Tuning a nanobody against a Rieske domain

The target is a Rieske domain-containing protein from an unclassified Oleiphilus: MSHYHHVCSLEDLKKAQTLGYEIEDHEGFLVMNNTNVLAYRNSCPHIGMNLEFSENTFLEPDGRYIQCAMHGALFEIDTGLCIHGPCLNQYLEPVQVKVEDDQVLVSI

The starting binder is a 123-residue nanobody: QVQLQESGGGLVQAGGSLRLSCTTSGRTDSIRYMSWFRQAPGEEREFVGAIRWRGGRTDYADSVKGRFTISRDNAKNTFYLQMNSLKTEDTAVYYCAARLRGIPRGGESNFYWGQGTQVTVSS

The site combines a largely hydrophobic patch of target loops (I47, M49, F53, M70, H71) with a polar, acidic region (E22, E27, N50, E52, E55). The nanobody meets the patch mainly with CDR2 and its framework aromatics, while CDR1 and CDR3 reach into both areas. Numbering is sequential along each chain and follows no antibody scheme.

Nothing here is measured in a lab: all structures and outcomes are computed. Each candidate is built on the best design so far, the incumbent, and compared with it.

Q: Is R32K predicted to be deleterious to binding?

A: No, it is advantageous, and this candidate becomes the incumbent. In CDR1, the arginine forms a salt bridge with target E27. Lysine keeps that bridge and adds a hydrogen bond to target N50, so its compact charged tip seems better placed to serve both.

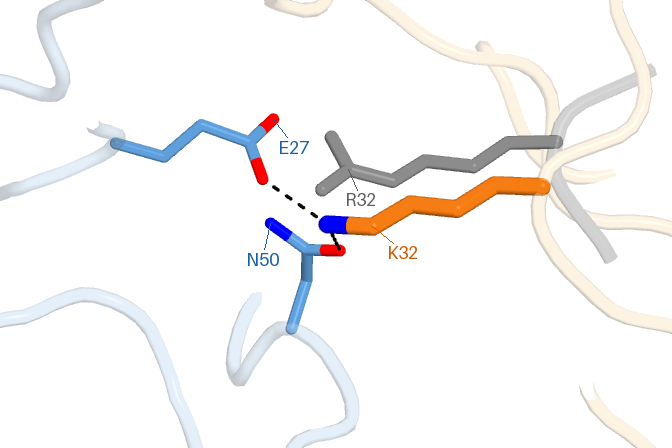
R32K beside target E27 and N50, with the old side chain gray, the new one orange and target residues blue. Each close-up shows one of several predicted models, with close polar atoms joined by dashes; the text goes by what most predictions agree on, which may be fewer bonds.

Q: Would a candidate with G106V and F111Y bind better or worse than the incumbent?

A: Worse, by prediction, so both CDR3 replacements are dropped. In the incumbent, the G106 backbone hydrogen-bonds to target E55, and F111 rests against target F53 and M70. The candidate has no reliably modelled binding position, and the loss cannot be assigned to either change alone.

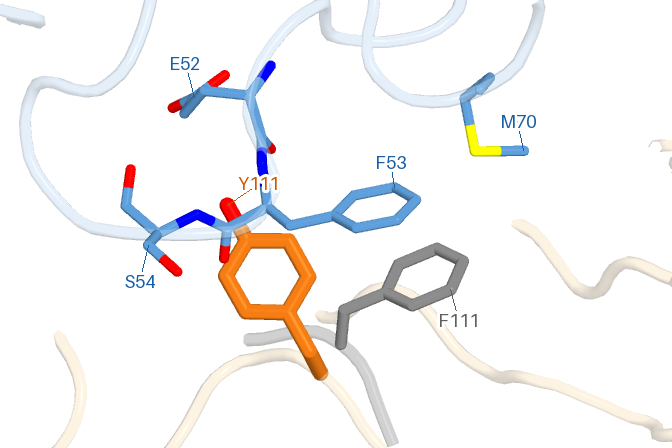
F111Y overlaid on the earlier design's pose, with target E52, F53, S54 and M70.

Q: What is the predicted binding outcome of R52F with P104R?

A: Improved binding, and both are carried forward. In CDR2, position 52 trades hydrogen bonds to the backbone of target I47 and G48 for packing against M49. In CDR3, the proline lies against target E52, S54 and E55, whereas arginine meets G20 and Y21 and forms a salt bridge with E52.

The whole nanobody shifts. Binder Y33, R57 and D59 gain hydrogen bonds to target N50, the I47 backbone and H71 respectively, while binder I103, G106 and S109 lose contacts. An aromatic ring suits methionine and a positive charge suits glutamate, so either replacement could contribute.

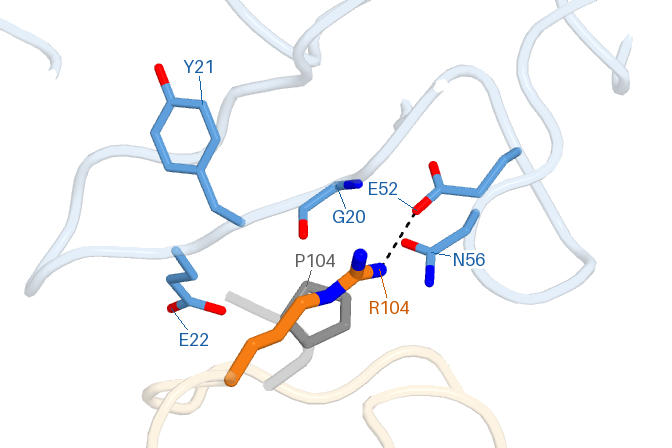
P104R near target G20, Y21 and E52, with the old binder overlaid on the new pose.

Q: What is the net effect on binding of Y33L together with A50L?

A: A large predicted loss, and the incumbent stays. Binder Y33 in CDR1 packs against target M49 and N50 and hydrogen-bonds to the latter, while A50 in CDR2 also touches M49. With the leucines, no convincing complex emerges. Lost hydrogen bonds and crowding are both possible causes.

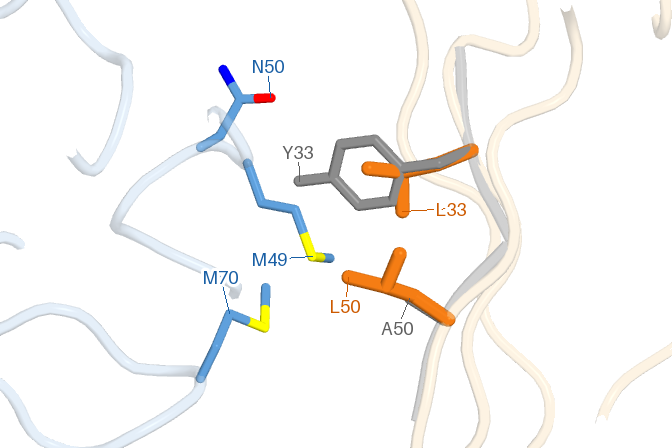
Y33L and A50L overlaid on the earlier design's pose, with target M49, N50 and M70.

Q: Suppose F52S is swapped in. Would that be an upgrade for binding?

A: No, it is a severe predicted downgrade and is discarded. The phenylalanine covers target M49, and with serine the nanobody finds no dependable placement. A small polar side chain probably leaves too much of that hydrophobic surface bare.

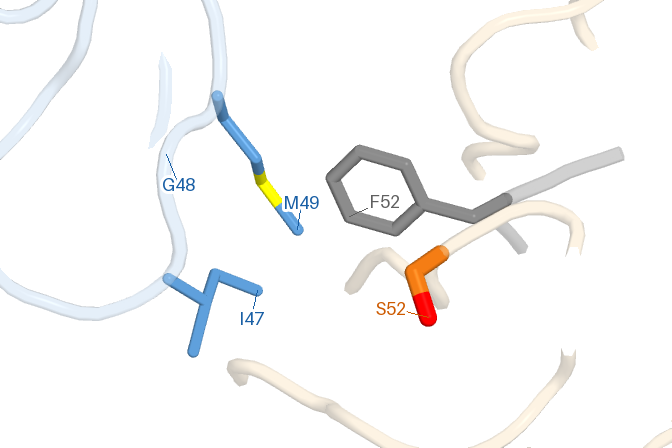
F52S with target I47, G48 and M49.

Q: How does G102H affect the computed favourability of binding?

A: It is essentially unaffected, so glycine stays. This CDR3 position hydrogen-bonds to target E22 through its backbone, which histidine can do too. Histidine also leans on E22, and binder Y33 picks up target M70, but the extra packing brings no clear benefit.

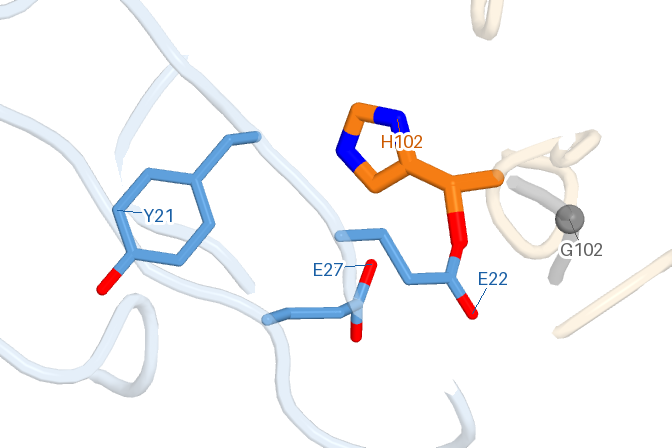
G102H with target Y21, E22 and E27.

Q: Is D59W expected to be deleterious to binding?

A: Yes, strongly, and it is rejected. The CDR2 aspartate sits against target I47 and H71 and hydrogen-bonds to the histidine. The tryptophan candidate cannot be placed with confidence, perhaps because a bulky ring both removes that bond and overfills the space.

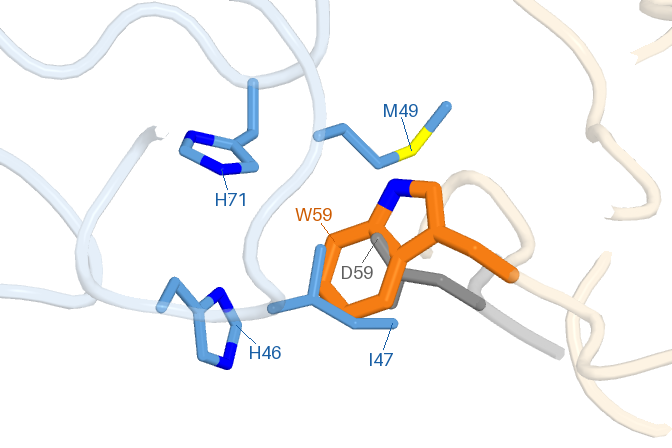
D59W with target H46, I47, M49 and H71.

Q: Would Y33L alone bind better or worse than the incumbent?

A: Far worse in the prediction, so tyrosine stays. No trustworthy pose remains, which shows that Y33L is damaging even without A50L. Leucine is hydrophobic enough for target M49, but it lacks the flat ring and the hydroxyl that bonds to the side chain and backbone of target N50, a likely reason for the loss.

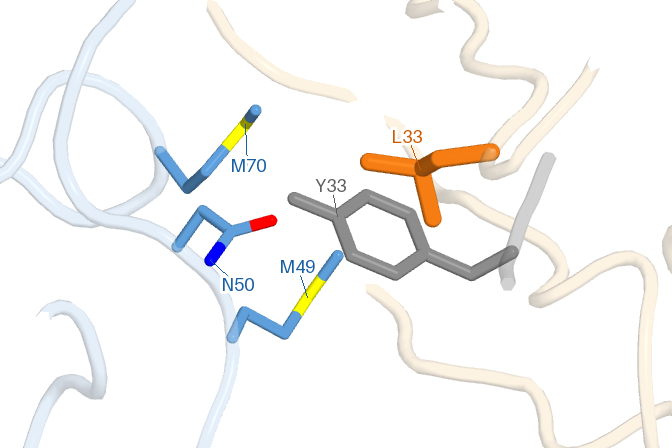
Y33L with target M49, N50 and M70.

Q: How would you characterise the binding outcome of R99T?

A: Predicted binding is impaired, and the incumbent holds. From CDR3, R99 forms salt bridges with target E27 and E52 and lies along N50. Threonine only grazes target N50 and F53, and binder R57 loses its packing against I47. A short neutral side chain apparently leaves the glutamates less well paired.

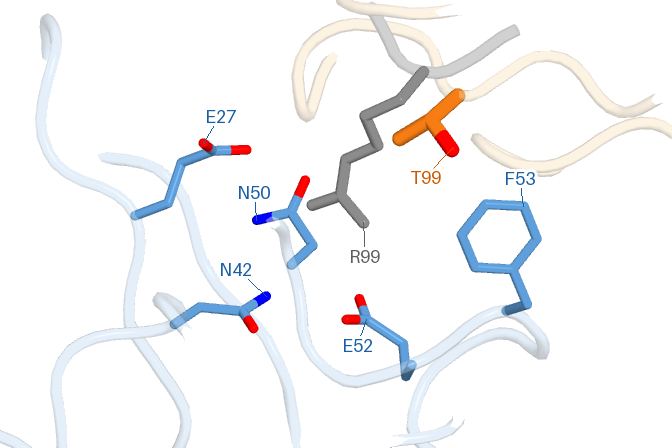
R99T with target E27, N50, E52 and F53.

Q: What is the net effect on binding when the incumbent takes F52L?

A: A predicted net loss, so it is not kept. Leucine still packs against target M49, but the neighbours adjust: binder F47 leaves M49, R57 loses its bond to the target I47 backbone, and the Y60 backbone gains one to target H71. Leucine seems only a partial substitute for the broad ring.

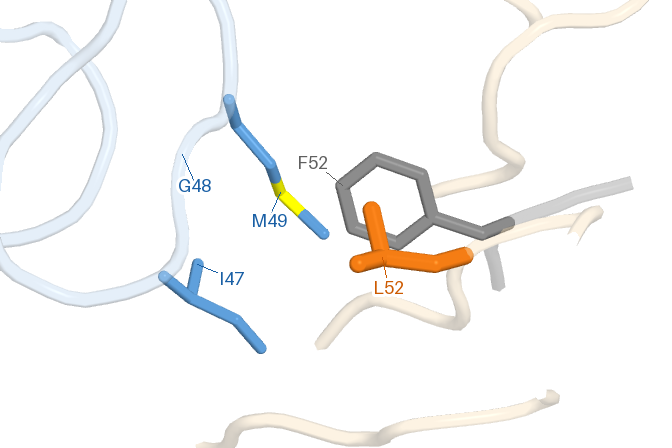
F52L with target I47, G48 and M49.

Q: Suppose I103L goes in. Is that an upgrade for binding?

A: No, the prediction is more of a wash, and isoleucine stays. This CDR3 residue just brushes target E22 and E24, and leucine just brushes E22. With so little side-chain contact, exchanging isomers plausibly matters little.

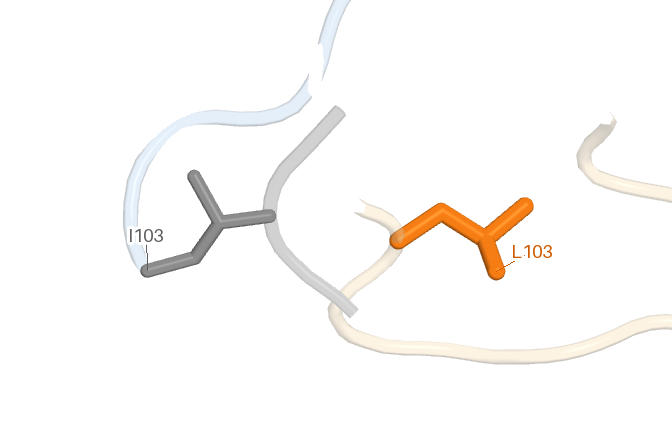
I103L with the old binder overlaid on the new pose and no target residue near enough to draw.

Q: How do Y33T and S109A together affect the favourability of binding?

A: It falls steeply in the model, and neither is kept. The candidate has no well-defined pose. In the incumbent, S109 in CDR3 hardly reaches target E55, whereas Y33 is closely engaged with M49 and N50. Given the Y33L result, losing tyrosine is the likelier cause, though this pair does not isolate it.

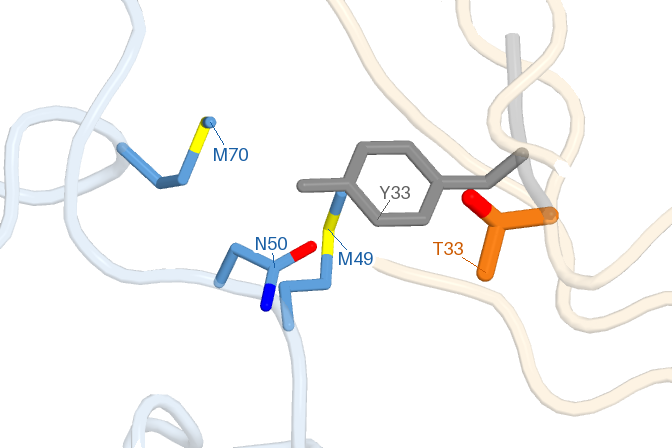
Y33T with target M49, N50 and M70.

Q: Is K32T with R99Q predicted to be deleterious to binding?

A: Yes, severely, and the incumbent remains. K32 and R99 both pair with target E27 and contact N50, and R99 also pairs with E52. With neutral residues at both positions, the modelled complex becomes unreliable. Withdrawing so much positive charge from an acidic region is a reasonable explanation.

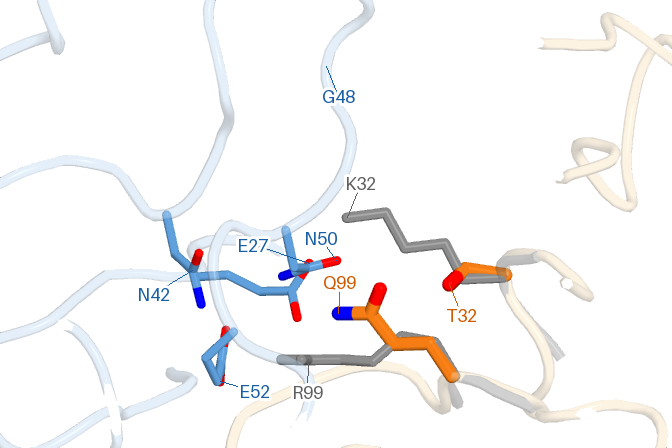
R99Q and K32T overlaid on the earlier design's pose, with target E27, N50 and E52.

Q: Would the R99S candidate bind better or worse than the incumbent?

A: It is predicted to bind worse and is set aside. Serine makes only glancing contact with target N50, and the salt bridges to E27 and E52 are gone. As with threonine, a small polar group does not appear to replace arginine's reach and charge in this design.

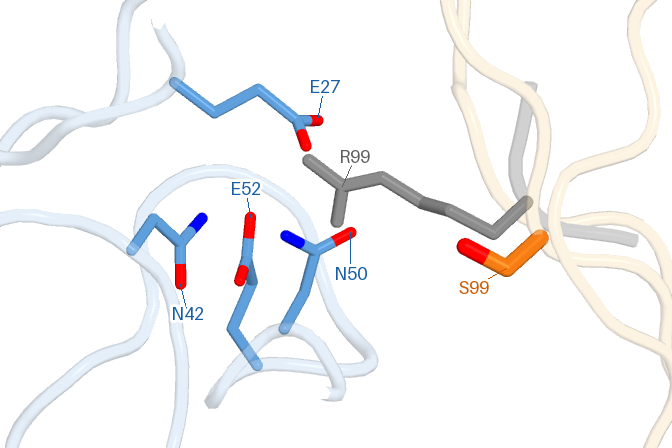
R99S with target E27, N42, N50 and E52.

Q: What binding outcome is computed for E108G?

A: Improved binding, making this candidate the incumbent. Neither residue at this CDR3 position holds a consistent contact with the target, although binder F52 now also packs against target I47. Direct contacts therefore do not explain the gain. Removing a negative charge near an acidic surface may help, as may glycine's backbone freedom.

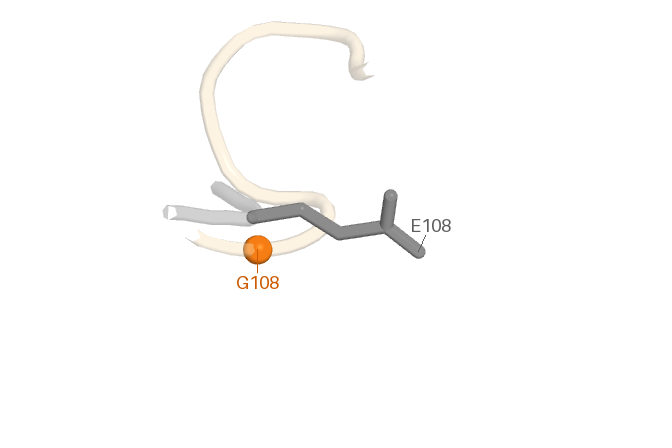
E108G, with no target residue near enough to draw.

Q: What is the net effect of F52I on binding?

A: A net loss is predicted, and phenylalanine stays. Its ring spans target I47 and M49, while isoleucine scarcely reaches M49. Taken with serine and leucine, this suggests that size and shape matter here as well as hydrophobicity.

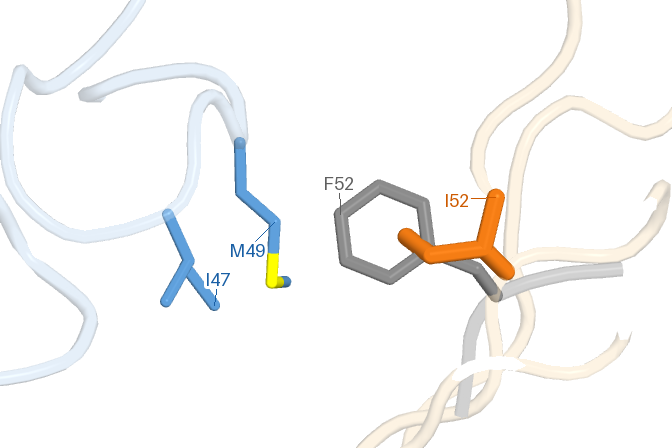
F52I with target I47 and M49.

Q: Suppose R99T and R105K arrive together. Would that be an upgrade for binding?

A: No, predicted binding is about level, and neither is adopted. T99 again gives up the salt bridges to target E27 and E52, and K105 loses the arginine's faint touch on target V7. Elsewhere, binder R104 gains packing against target Y21 and a salt bridge with E52, binder N110 moves its hydrogen bond from target E22 to N50, and binder Y33 loses one to N50.

R104 may be covering for R99. Since this candidate differs from the earlier R99T by both E108G and R105K, the tolerance cannot be credited to either.

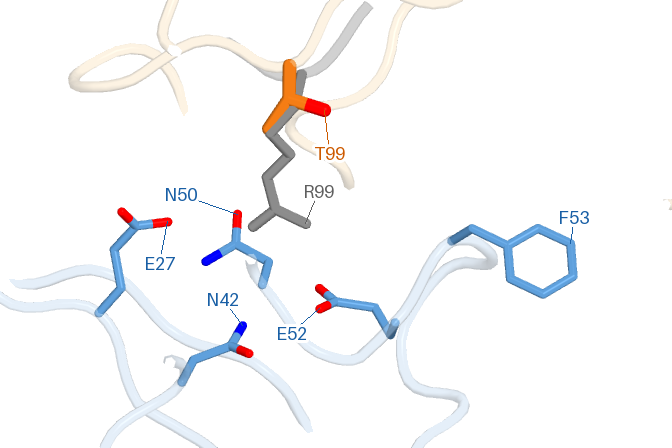
R99T with target E27, N42, N50, E52 and F53.

Q: How does G106V alone affect the computed favourability of binding?

A: It goes up, and the replacement is kept. In the incumbent, G106 has no lasting target contact, whereas valine packs against target V7. The backbones of binder I103 and R105 now hydrogen-bond to those of target E24 and E22, and R105 adds a salt bridge with E22. Valine favours extended backbones and may help CDR3 lie along the target strand.

Its earlier loss alongside F111Y could reflect that partner or the different CDR3 and pose of that incumbent.

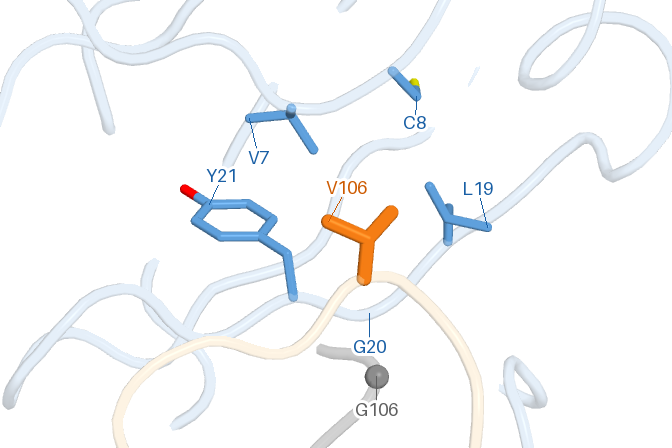
G106V near target V7, C8, L19, G20 and Y21, with the old binder overlaid on the new pose.

The best design carries R32K, R52F, P104R, G106V and E108G. Its interface is confidently modelled, and it is predicted to bind far better than the starting nanobody.

Its sequence is: QVQLQESGGGLVQAGGSLRLSCTTSGRTDSIKYMSWFRQAPGEEREFVGAIFWRGGRTDYADSVKGRFTISRDNAKNTFYLQMNSLKTEDTAVYYCAARLRGIRRVGGSNFYWGQGTQVTVSS

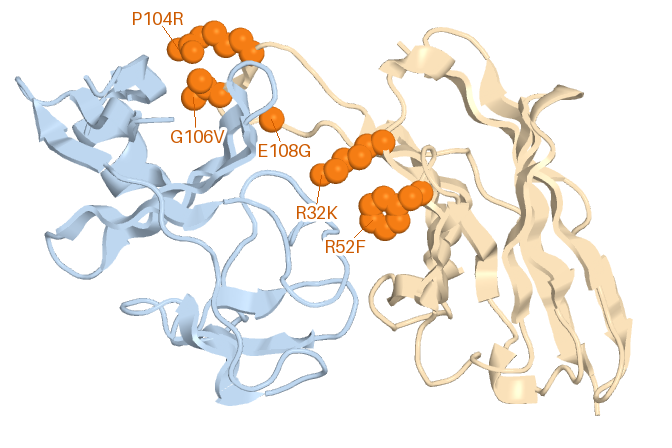
The final complex, with the target pale blue, the binder pale orange and side chains that differ from the start as orange spheres.

So what does this target want? On its hydrophobic loops, the predictions favour aromatics: binder Y33 to cover target M49 and bond to N50, and binder F52 to span I47 and M49. Binder F37, F47, F111 and W113 complete the cover over target F53, M70 and H71, though none is tested alone. Beside H71, the small hydrogen-bonding D59 is much preferred to tryptophan.

Opposite target E27 and E52, the predictions favour long, positive side chains, namely binder K32 and R99. Further along CDR3, they favour valine at 106 against target V7, glycine over glutamate at 108, and a backbone that pairs with target G20, E22 and E24. Binder positions 102 and 103 work through their backbones and tolerate the replacements tried.

The changes to avoid, by these predictions, are smaller non-aromatic residues at binder positions 33 and 52, great bulk at 59, and loss of positive charge facing the glutamates unless another residue can take over the pairing.